# Fitting an antibody to a charged helical surface on a DUF2384 protein

A protein surface that mixes charged and greasy groups poses an awkward chemical problem. A binder must cover the nonpolar patches while finding new partners for the polar groups it cuts off from water. The site considered here, on a DUF2384 domain-containing protein from Nevskiales, is such a surface, with acidic, basic and hydrophobic side chains spread over helices and neighbouring loops.

The target sequence, which may be one domain of the protein: MMQLKDDSRPATISPVKFASALDYQLQDFAALAHVHRNTVRNNPNSPDLQRFMRDSVRVLQAAADLRGSVGDALFWFRNHPIRDFDRKTADLLVSEGKTDAVLGYLDSLEAGATG

The starting antibody Fv: VH: EVQLQESGPSLVKPSQTLSLTCSVTGDSRSIYVWSWIRKFPGNKLEYMGYINSDGNTYYHPSLKSRISITRDTSKNQYYLQLNSVTTEDTATYYCASAGRRVWGAGTTVTVSS VL: DIVLTQSPATLSVTPGDSVSLSCRASQSVIGLLHWYQQKSHESPRLLIKYADYLISGIPSRFSGSGSGTDFTLSINSVETEDFGMYFCQQNDEFPYTFGGGTKLEIK

Folding the sequences together gives this model.
């Protein structure tokens, strides 16, 4: 997994590194995390912001395990409409609190539930 | 459902090459990364390395000079070679999906004269 | 390499007891920490991914918690089928590593 940890607080995720890896604009990132854009700048340890980023990293790692590339997982997370979830992208589903549903979907693909 | 089965010799002499095959059955179209993991006597597990969908390999640094992971996608098989084995390579060898949700049954290899 | 230290090495309990198994990482793995069970003569079985995501088909008496460096696997009301080895594993940073294991055995 690419390095997303905050250099000064390694138990947390850096919003700057996270947004850069996913190529988010500040407004879109803040909306997905359900925080004001000022929170992203001024309170990187916000519980809501950290929850969104931690859940996103879990989904990203699961996707990277299947796809074999962190780059492909990043593109998929932000851009790929998932048919079983009303064509929503994974980042939107995480924003909606459906992280476990996305993880279950990815787990079912790995376990061969569809085959 | 996806199933994995390891095959190969159970006894290998020191200095020889250990060669194992992982055969994959079931619908594995959504799984692009395959790994080899071994368990030593004494219950110590080691993640040996993996091969991804574009054929790139990533190896544990301690094995990098001796290990090769390859594949034949037409046979849906994945291979481990470990050169110049010693008795310290005695272990049970597993293949697994990268998410480690699916594991083979494991094959025990003893390295002995 | 990230070292995962599991404690205790052996845990002797009576069926029905509730237990907690510890895994400590030498540096933060955020929450990319997974738990496996391995019984004698079987392959490892994935129980929990990402610290707290229970794998489908695993009994609800298993749960996980933790983030950063300190992680716990909990088993409420141990059953006789639960005895065996338990391993934690991280995939935050390559090489991916396993803990040394905790043996859960009948008292």
């Amino acid at each position: 997994m690419m390095q997303l940890k905050d250099d000064s607080r390694p138990a947390t995720i850096s919003p700057v590194k996270f947004a850069s890896a996913l190529d988010y604009q500040l407004q879109d990132f803040a909306a997905l995390a359900h925080v004001h854009r000022n929170t992203v700048r001024n309170n990187p340890n916000s519980p809501d912001l950290q929850r969104f980023m931690r859940d996103s990293v879990r989904v990203l790692q699961a996707a990277a395990d299947l796809r074999g590339s962190v780059g492909d997982a990043l593109f998929w997370f932000r851009n790929h409409p998932i048919r079983d979830f009303d064509r929503k992208t994974a980042d939107l589903l995480v924003s909606e609190g459906k992280t476990d549903a996305v993880l279950g979907y990815l787990d079912s693909l790995e376990a061969g539930a569809t085959g | 459902e996806v199933q994995l089965q390891e095959s190969g010799p159970s006894l290998v002499k020191p200095s020889q090459t250990l060669s194992l095959t992982c055969s994959v059955t079931g619908d594995s179209r959504s799984i692009y990364v395959w790994s080899w993991i071994r368990k030593f006597p004494g219950n110590k597990l080691e993640y040996m390395g993996y091969i991804n969908s574009d054929g790139n390999t990533y190896y544990h640094p301690s094995l990098k000079s001796r290990i090769s992971i390859t594949r034949d996608t037409s046979k849906n098989q994945y291979y481990l070679q470990l050169n110049s084995v010693t008795t310290e390579d005695t272990a049970t060898y597993y293949c697994a999906s990268a998410g480690r949700r699916v594991w083979g049954a494991g094959t025990t290899v003893t390295v002995s004269s | 390499d990230i070292v995962l230290t599991q404690s205790p090495a052996t845990l002797s309990v009576t069926p029905g007891d509730s237990v907690s198994l510890s895994c400590r990482a030498s540096q933060s793995v955020i929450g990319l920490l997974h738990w496996y069970q391995q019984k004698s003569h079987e392959s490892p079985r994935l129980l929990i991914k990402y610290a707290d995501y229970l794998i489908s088909g695993i009994p609800s008496r298993f749960s996980g918690s933790g983030s950063g460096t300190d992680f716990t696997l909990s088993i409420n009301s141990v059953e006789t089928e639960d005895f065996g080895m338990y391993f934690c594993q991280q995939n935050d940073e390559f090489p991916y590593t396993f803990g040394g294991g905790t043996k859960l055995e009948i008292k």

All structures and outcomes below are computed, and none comes from an experiment. Numbering runs sequentially along each chain and follows no antibody scheme. Antibody residues are marked VH or VL, and unmarked residues belong to the target. Each mutant is built on the running best and compared with it, beginning with the starting design.

## 1. VH Gly99 to Tyr

VH Gly99, in CDR-H3, hydrogen-bonds through its backbone to Glu110. Replacing it with Tyr is predicted to impair binding severely, and the mutation is dropped. The mutant cannot be placed reliably on the target, so its contacts are unknown. The loop may have no room for a ring, or may need a backbone shape that glycine adopts easily.

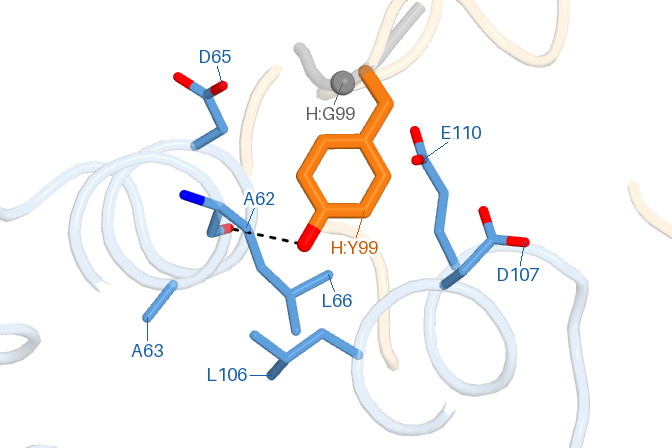
VH Gly99 to Tyr near Asp65, Leu66 and Glu110, with the old side chain gray, the new one orange and target residues blue. Dashes in these pictures mark polar contacts in a single prediction; the description keeps to bonds found in a majority of the models.

## 2. VH Ala98 to Lys; VL Ser28 to Val, Ile30 to Tyr and Asn91 to Leu

VH Ala98 rests against Asp65. VL Ser28 hydrogen-bonds with Lys5 and the Pro10 backbone, VL Ile30 touches Lys5 and Ile13, and VL Asn91 meets Gln61. Together, the mutations are expected to reduce affinity greatly and are discarded. No dependable complex emerges. Crowding by the larger side chains is plausible, but none can be singled out.

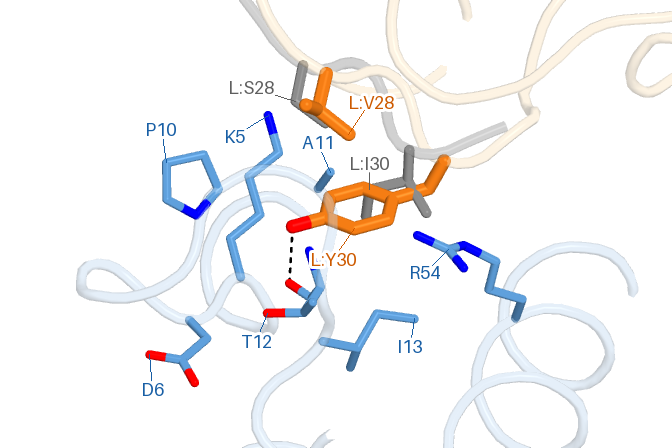
VL Ile30 to Tyr and VL Ser28 to Val near Lys5, Pro10 and Ile13.

## 3. VH Ser30 to Thr and Val102 to Phe; VL Asp52 to Ser and Tyr53 to Arg

VH Ser30 touches Leu109, while VH Val102 only grazes Glu110 and Ala111. In CDR-L2, VL Asp52 forms a salt bridge with Arg58, and VL Tyr53 lies over Asp100 and Leu103, hydrogen-bonding to the Gly104 backbone. This set is predicted to impair binding sharply and is rejected. Its binding mode is uncertain. Removing an acid and adding a base beside Arg58 could be costly, although the VH mutations may also contribute.

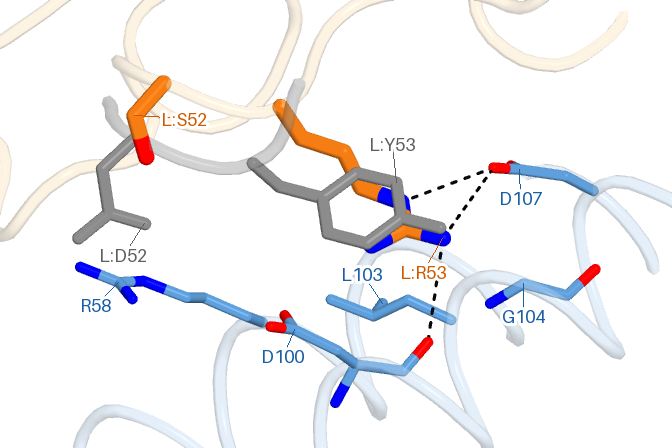
VL Tyr53 to Arg and VL Asp52 to Ser near Arg58, Asp100 and Leu103.

## 4. VL Tyr50 to Gln

VL Tyr50 nestles among Arg58, Gln61, Ala62 and Leu103 and hydrogen-bonds to the Ala62 backbone. Gln is expected to reduce affinity by a wide margin, so the tyrosine stays. The mutant has no convincing orientation on the target. Gln can still form hydrogen bonds, but probably cannot replace a broad, rigid ring lying against helices.

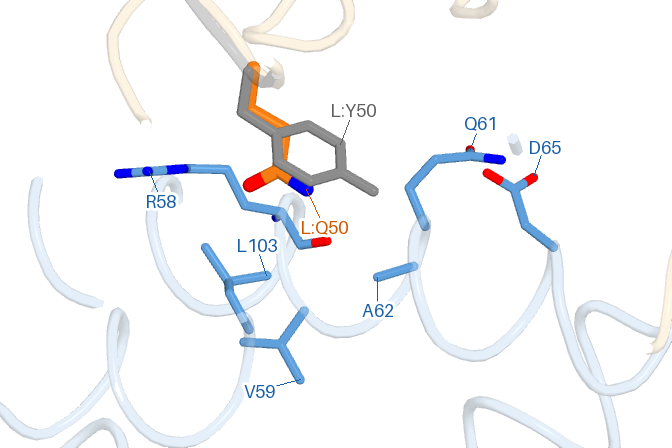
VL Tyr50 to Gln, laid onto the earlier design's pose, near Arg58, Gln61, Ala62 and Leu103.

## 5. VH Ile31 to Lys, Tyr32 to Gln and Arg101 to Tyr; VL Tyr50 to Leu

VH Ile31 touches Glu110, and VH Tyr32 leans on Leu66 and Arg67. VH Arg101 pairs with Asp107 and contacts Glu110 and Ala111, while VL Tyr50 sits between Arg58 and Leu103. The combination is predicted to impair binding heavily and goes no further. No trustworthy structure results. The mutant gives up both tyrosine rings and a salt bridge, and any of these losses could matter.

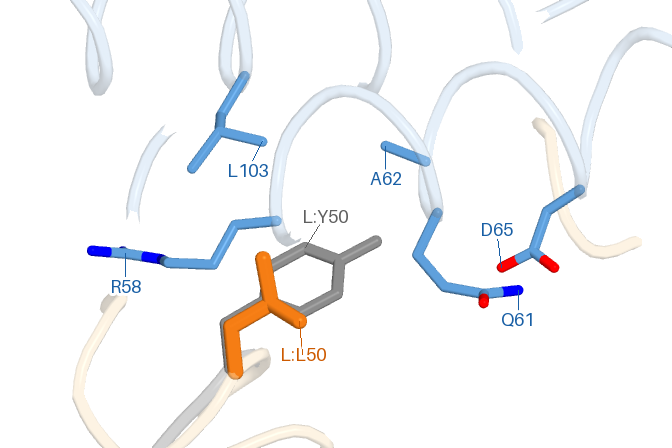
VL Tyr50 to Leu, laid onto the earlier design's pose, near Arg58, Ala62 and Leu103.

## 6. VH Ile31 to Tyr and Val33 to Leu

In CDR-H1, VH Ile31 lies against Glu110, and VH Val33 against Asp65 and Gly68. Enlarging both is expected to reduce affinity drastically, and neither mutation is kept. The new contacts cannot be read with confidence. Perhaps the loop already sits too close to the target to accept more bulk.

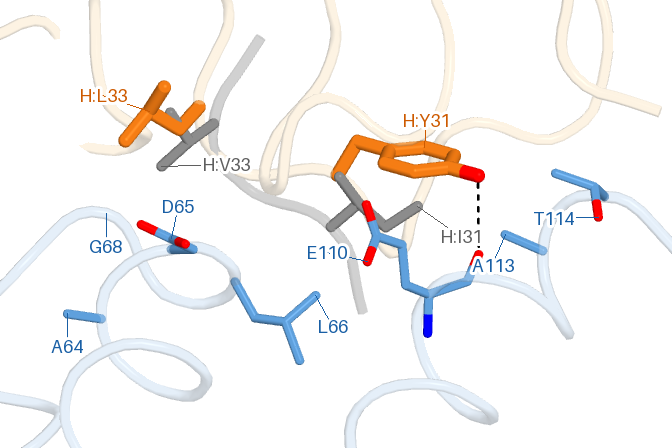
VH Ile31 to Tyr and VH Val33 to Leu near Asp65, Gly68 and Glu110.

## 7. VL Tyr53 to Leu

VL Tyr53 covers Asp100 and Leu103 and hydrogen-bonds to the Gly104 backbone. With Leu here, the mutant is predicted to impair binding greatly, leaving the running best unchanged. Its placement is unresolved. Leu might suit Leu103, but it lacks the reach and the hydroxyl that probably let tyrosine serve polar and nonpolar neighbours at once.

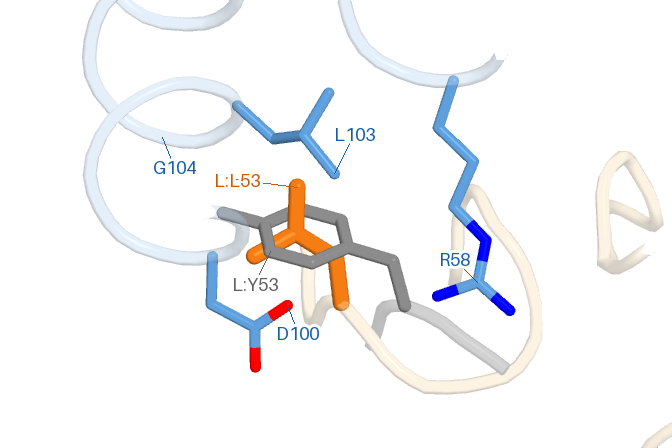
VL Tyr53 to Leu near Asp100, Leu103 and Gly104.

## 8. VL Leu32 to Val

VL Leu32, in CDR-L1, reaches Met1, Val57 and Gln61. Trimming it to Val is expected to reduce affinity steeply, so Leu remains. No reliable complex is found. Val is shorter and branches nearer the backbone, so it may leave a gap despite being similarly hydrophobic.

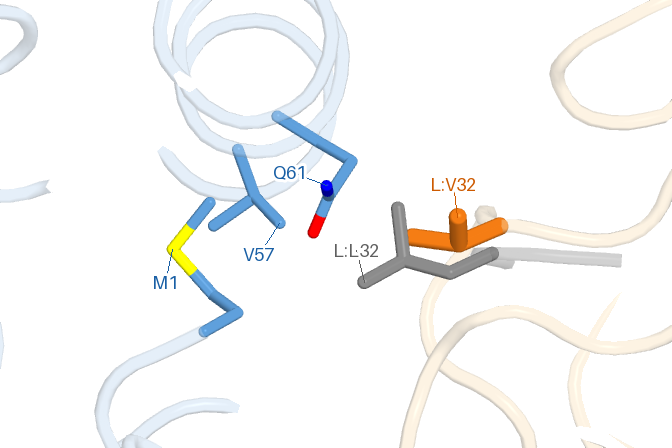
VL Leu32 to Val near Met1, Val57 and Gln61.

## 9. VH Ser30 to His; VL Asp92 to Leu

VH Ser30 touches Leu109, and VL Asp92, in CDR-L3, forms a salt bridge with Lys5. The pair is predicted to improve binding, and this mutant becomes the running best.

VH His30 still meets Leu109, while VL Leu92 settles against Met1, Met2 and Lys5. Nearby, VL Gln27 gains a hydrogen bond to Lys5, VL Ile30 reaches Arg54 and VL Leu32 reaches Arg58, though VL Ser28 loses its bond to Pro10. Covering methionines may be worth more than an exposed ion pair, but the two mutations are not tested separately.

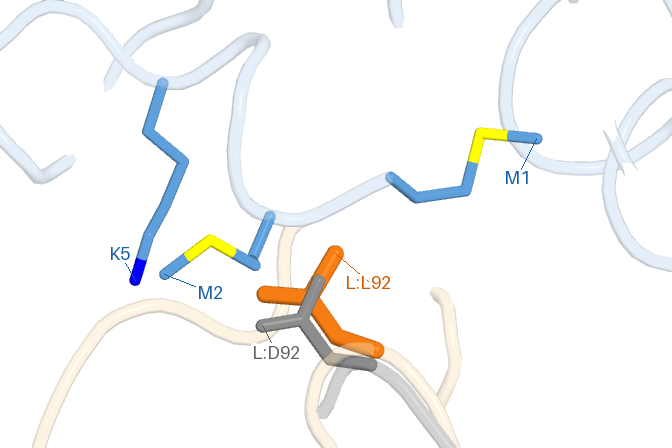
VL Asp92 to Leu near Met1, Met2 and Lys5.

## 10. VL Tyr96 to Arg

VL Tyr96 makes only glancing contact with Gln61. Arg is expected to reduce affinity and is not adopted. It does form a salt bridge with Asp65, while VL Tyr53 loses packing against Gly104. The contacts do not fully explain the result. With VH Arg100 already paired to Asp65, another positive charge may not repay the cost of shedding its water.

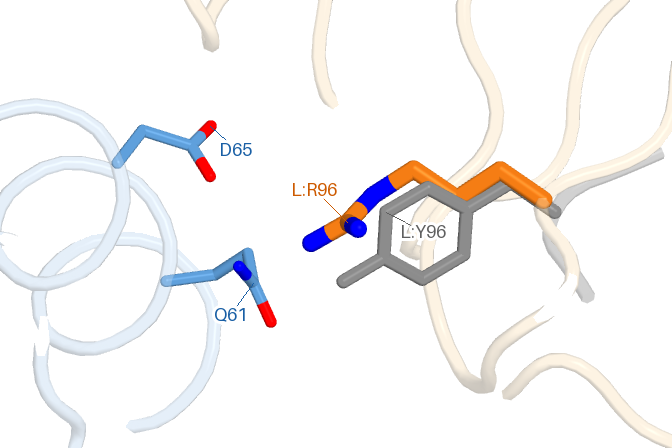
VL Tyr96 to Arg near Gln61 and Asp65.

## 11. VH Arg100 to Gly

VH Arg100 forms a salt bridge with Asp65. Removing its side chain is predicted to improve binding, giving a new running best.

VH Gly100 hydrogen-bonds to Glu110 through its backbone. VL Lys49 loses its salt bridge with Glu110 and VL Tyr50 its contact with Gln61, but VL Asp52 no longer sits close to the like-charged Asp100. The gain is hard to read from these contacts. Glycine may relieve crowding and let CDR-H3 settle around Glu110.

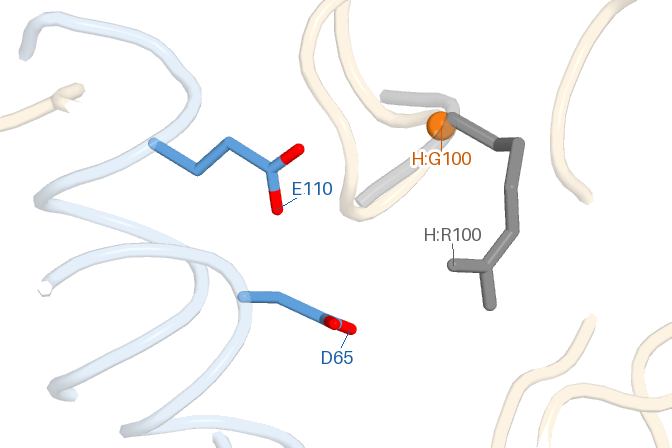
VH Arg100 to Gly near Asp65 and Glu110.

## 12. VH Tyr32 to Ile and Gly100 to Arg; VL Asn91 to Asp and Leu92 to Asp

VH Tyr32 contacts Leu66 and Arg67, with a backbone hydrogen bond to Leu66, and VH Gly100 bonds to Glu110. VL Asn91 touches Gln61 and now hydrogen-bonds to Asp65, while VL Leu92 covers Met1 and Met2. These mutations are expected to reduce affinity greatly and are set aside.

VH Ile32 keeps the packing but loses the hydrogen bond, and VH Ser53 loses its bond to the Arg67 backbone. VH Arg100 keeps the Glu110 bond without regaining Asp65. VL Asp92 trades the methionines for Lys5, and VL Asp91 puts a negative charge beside Asp65. Repulsion and lost nonpolar contact probably both contribute.

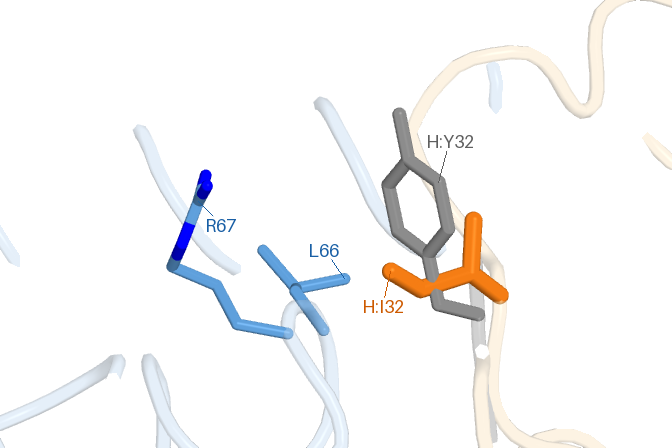
VH Tyr32 to Ile near Leu66 and Arg67.

## 13. VH Asp27 to Glu, Gly99 to Tyr and Arg101 to His; VL Tyr50 to Ala

VH Asp27 brushes Gly112 and Thr114, VH Gly99 bonds to Glu110, and VH Arg101 pairs with Asp107. VL Tyr50 contacts Arg58, Ala62 and Leu103. The mutant is predicted to impair binding severely, so the running best stands. No credible arrangement is obtained. Mutants 1 and 4 suggest that VH Tyr99 or the missing VL ring could each suffice, so little is learned about the other mutations.

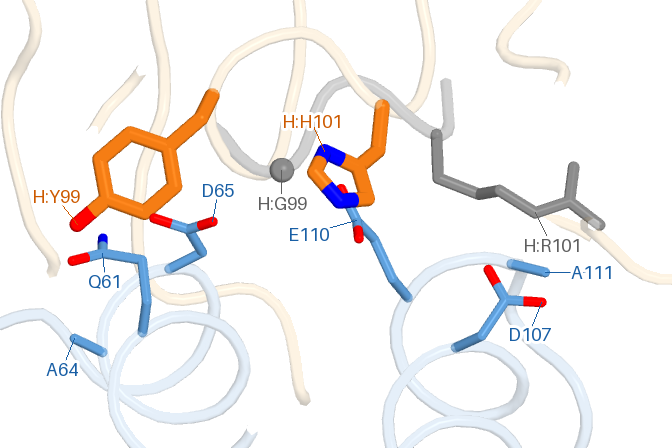
VH Gly99 to Tyr and VH Arg101 to His, laid onto the earlier design's pose, near Asp65, Asp107 and Glu110.

## 14. VH Asp27 to His and Asp54 to Arg; VL Ser28 to Trp and Leu92 to Ile

VH Asp27 skims Gly112 and Thr114, and VH Asp54 has no lasting target contact. VL Ser28 bonds to Lys5 through its backbone, and VL Leu92 touches Met1 and Met2. The set is expected to enhance affinity, and all four mutations enter the running best.

VH His27 sits more fully against Gly112 and Thr114, and VH Arg54 forms a salt bridge with Asp72. VL Trp28 keeps the backbone bond while spreading over Lys5, Ala11, Thr12 and Ile13. VL Ile92 retains the methionines, and VL Ile30 gains Val57. The interface appears to grow at its edges, though no single mutation can take the credit.

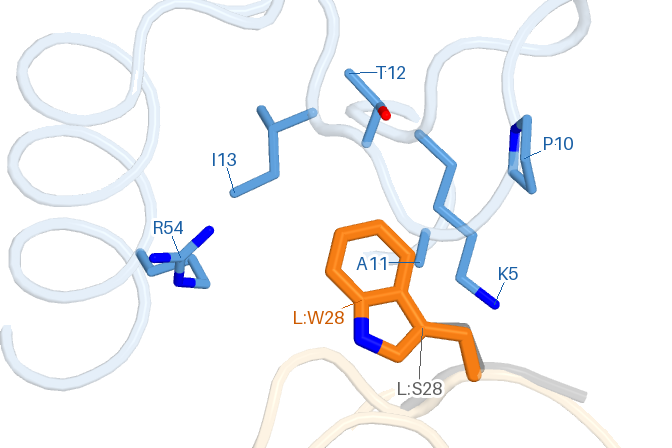
VL Ser28 to Trp near Lys5, Ala11, Thr12 and Ile13.

## 15. VH Arg101 to Lys

VH Arg101 lies along Asp107, Glu110 and Ala111, with a salt bridge to Asp107 and a backbone hydrogen bond to Glu110. Lys is predicted to impair binding, so Arg is retained. Lys preserves these contacts and adds a hydrogen bond to the Asp107 backbone, but VH Glu1 loses its backbone bond with Gly112. That loss may matter, or arginine's flat guanidinium group may simply fit better.

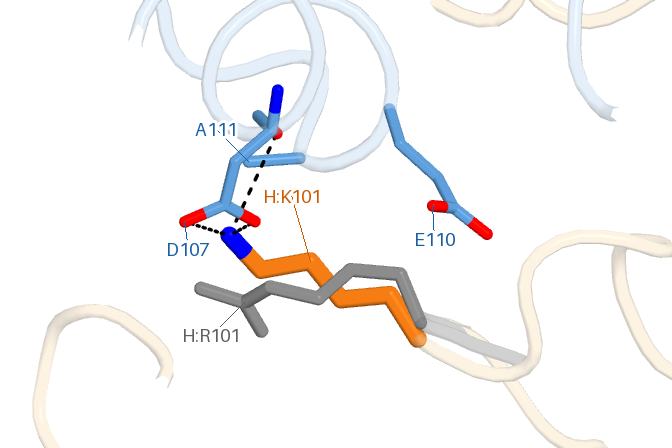
VH Arg101 to Lys near Asp107, Glu110 and Ala111.

## What this target wants from a binder

The best design overall is mutant 14, which is predicted to bind far better than the start and has a confidently modelled interface. It carries VH His27, His30, Arg54 and Gly100, with VL Trp28 and Ile92.

Its sequence: VH: EVQLQESGPSLVKPSQTLSLTCSVTGHSRHIYVWSWIRKFPGNKLEYMGYINSRGNTYYHPSLKSRISITRDTSKNQYYLQLNSVTTEDTATYYCASAGGRVWGAGTTVTVSS VL: DIVLTQSPATLSVTPGDSVSLSCRASQWVIGLLHWYQQKSHESPRLLIKYADYLISGIPSRFSGSGSGTDFTLSINSVETEDFGMYFCQQNIEFPYTFGGGTKLEIK

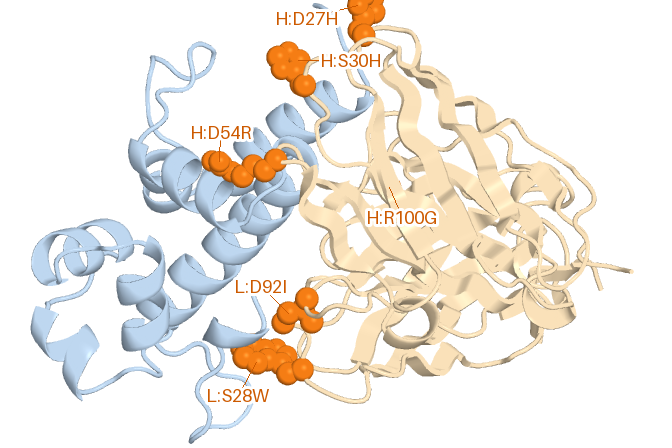
The final complex, with the target pale blue, the binder pale orange and side chains that differ from the start as orange spheres.

The predictions favor a CDR-H3 with glycines at VH 99 and 100, whose backbones bond to Glu110, followed by VH Arg101 against Asp107. They also favor tyrosines at VL 50 and 53 around Leu103, and VL Leu32 against Met1 and Val57. Single mutations support each of these choices.

Support for the edges comes only from combined mutations. There, the predictions favor a branched hydrophobe at VL 92 for Met1 and Met2, a large ring at VL 28 for Ala11 to Ile13, a base at VH 54 for Asp72, and histidines at VH 27 and 30.

They disfavor bulk at VH 99, smaller side chains at VL 32, 50 and 53, and probably an acid at VL 91. Asp65 ends up paired with VL Lys49 and Asn91, and arginine at VH 100 or VL 96 is expected to reduce affinity even when it bridges to this acid. On this surface, a salt bridge alone is a poor guide to predicted binding.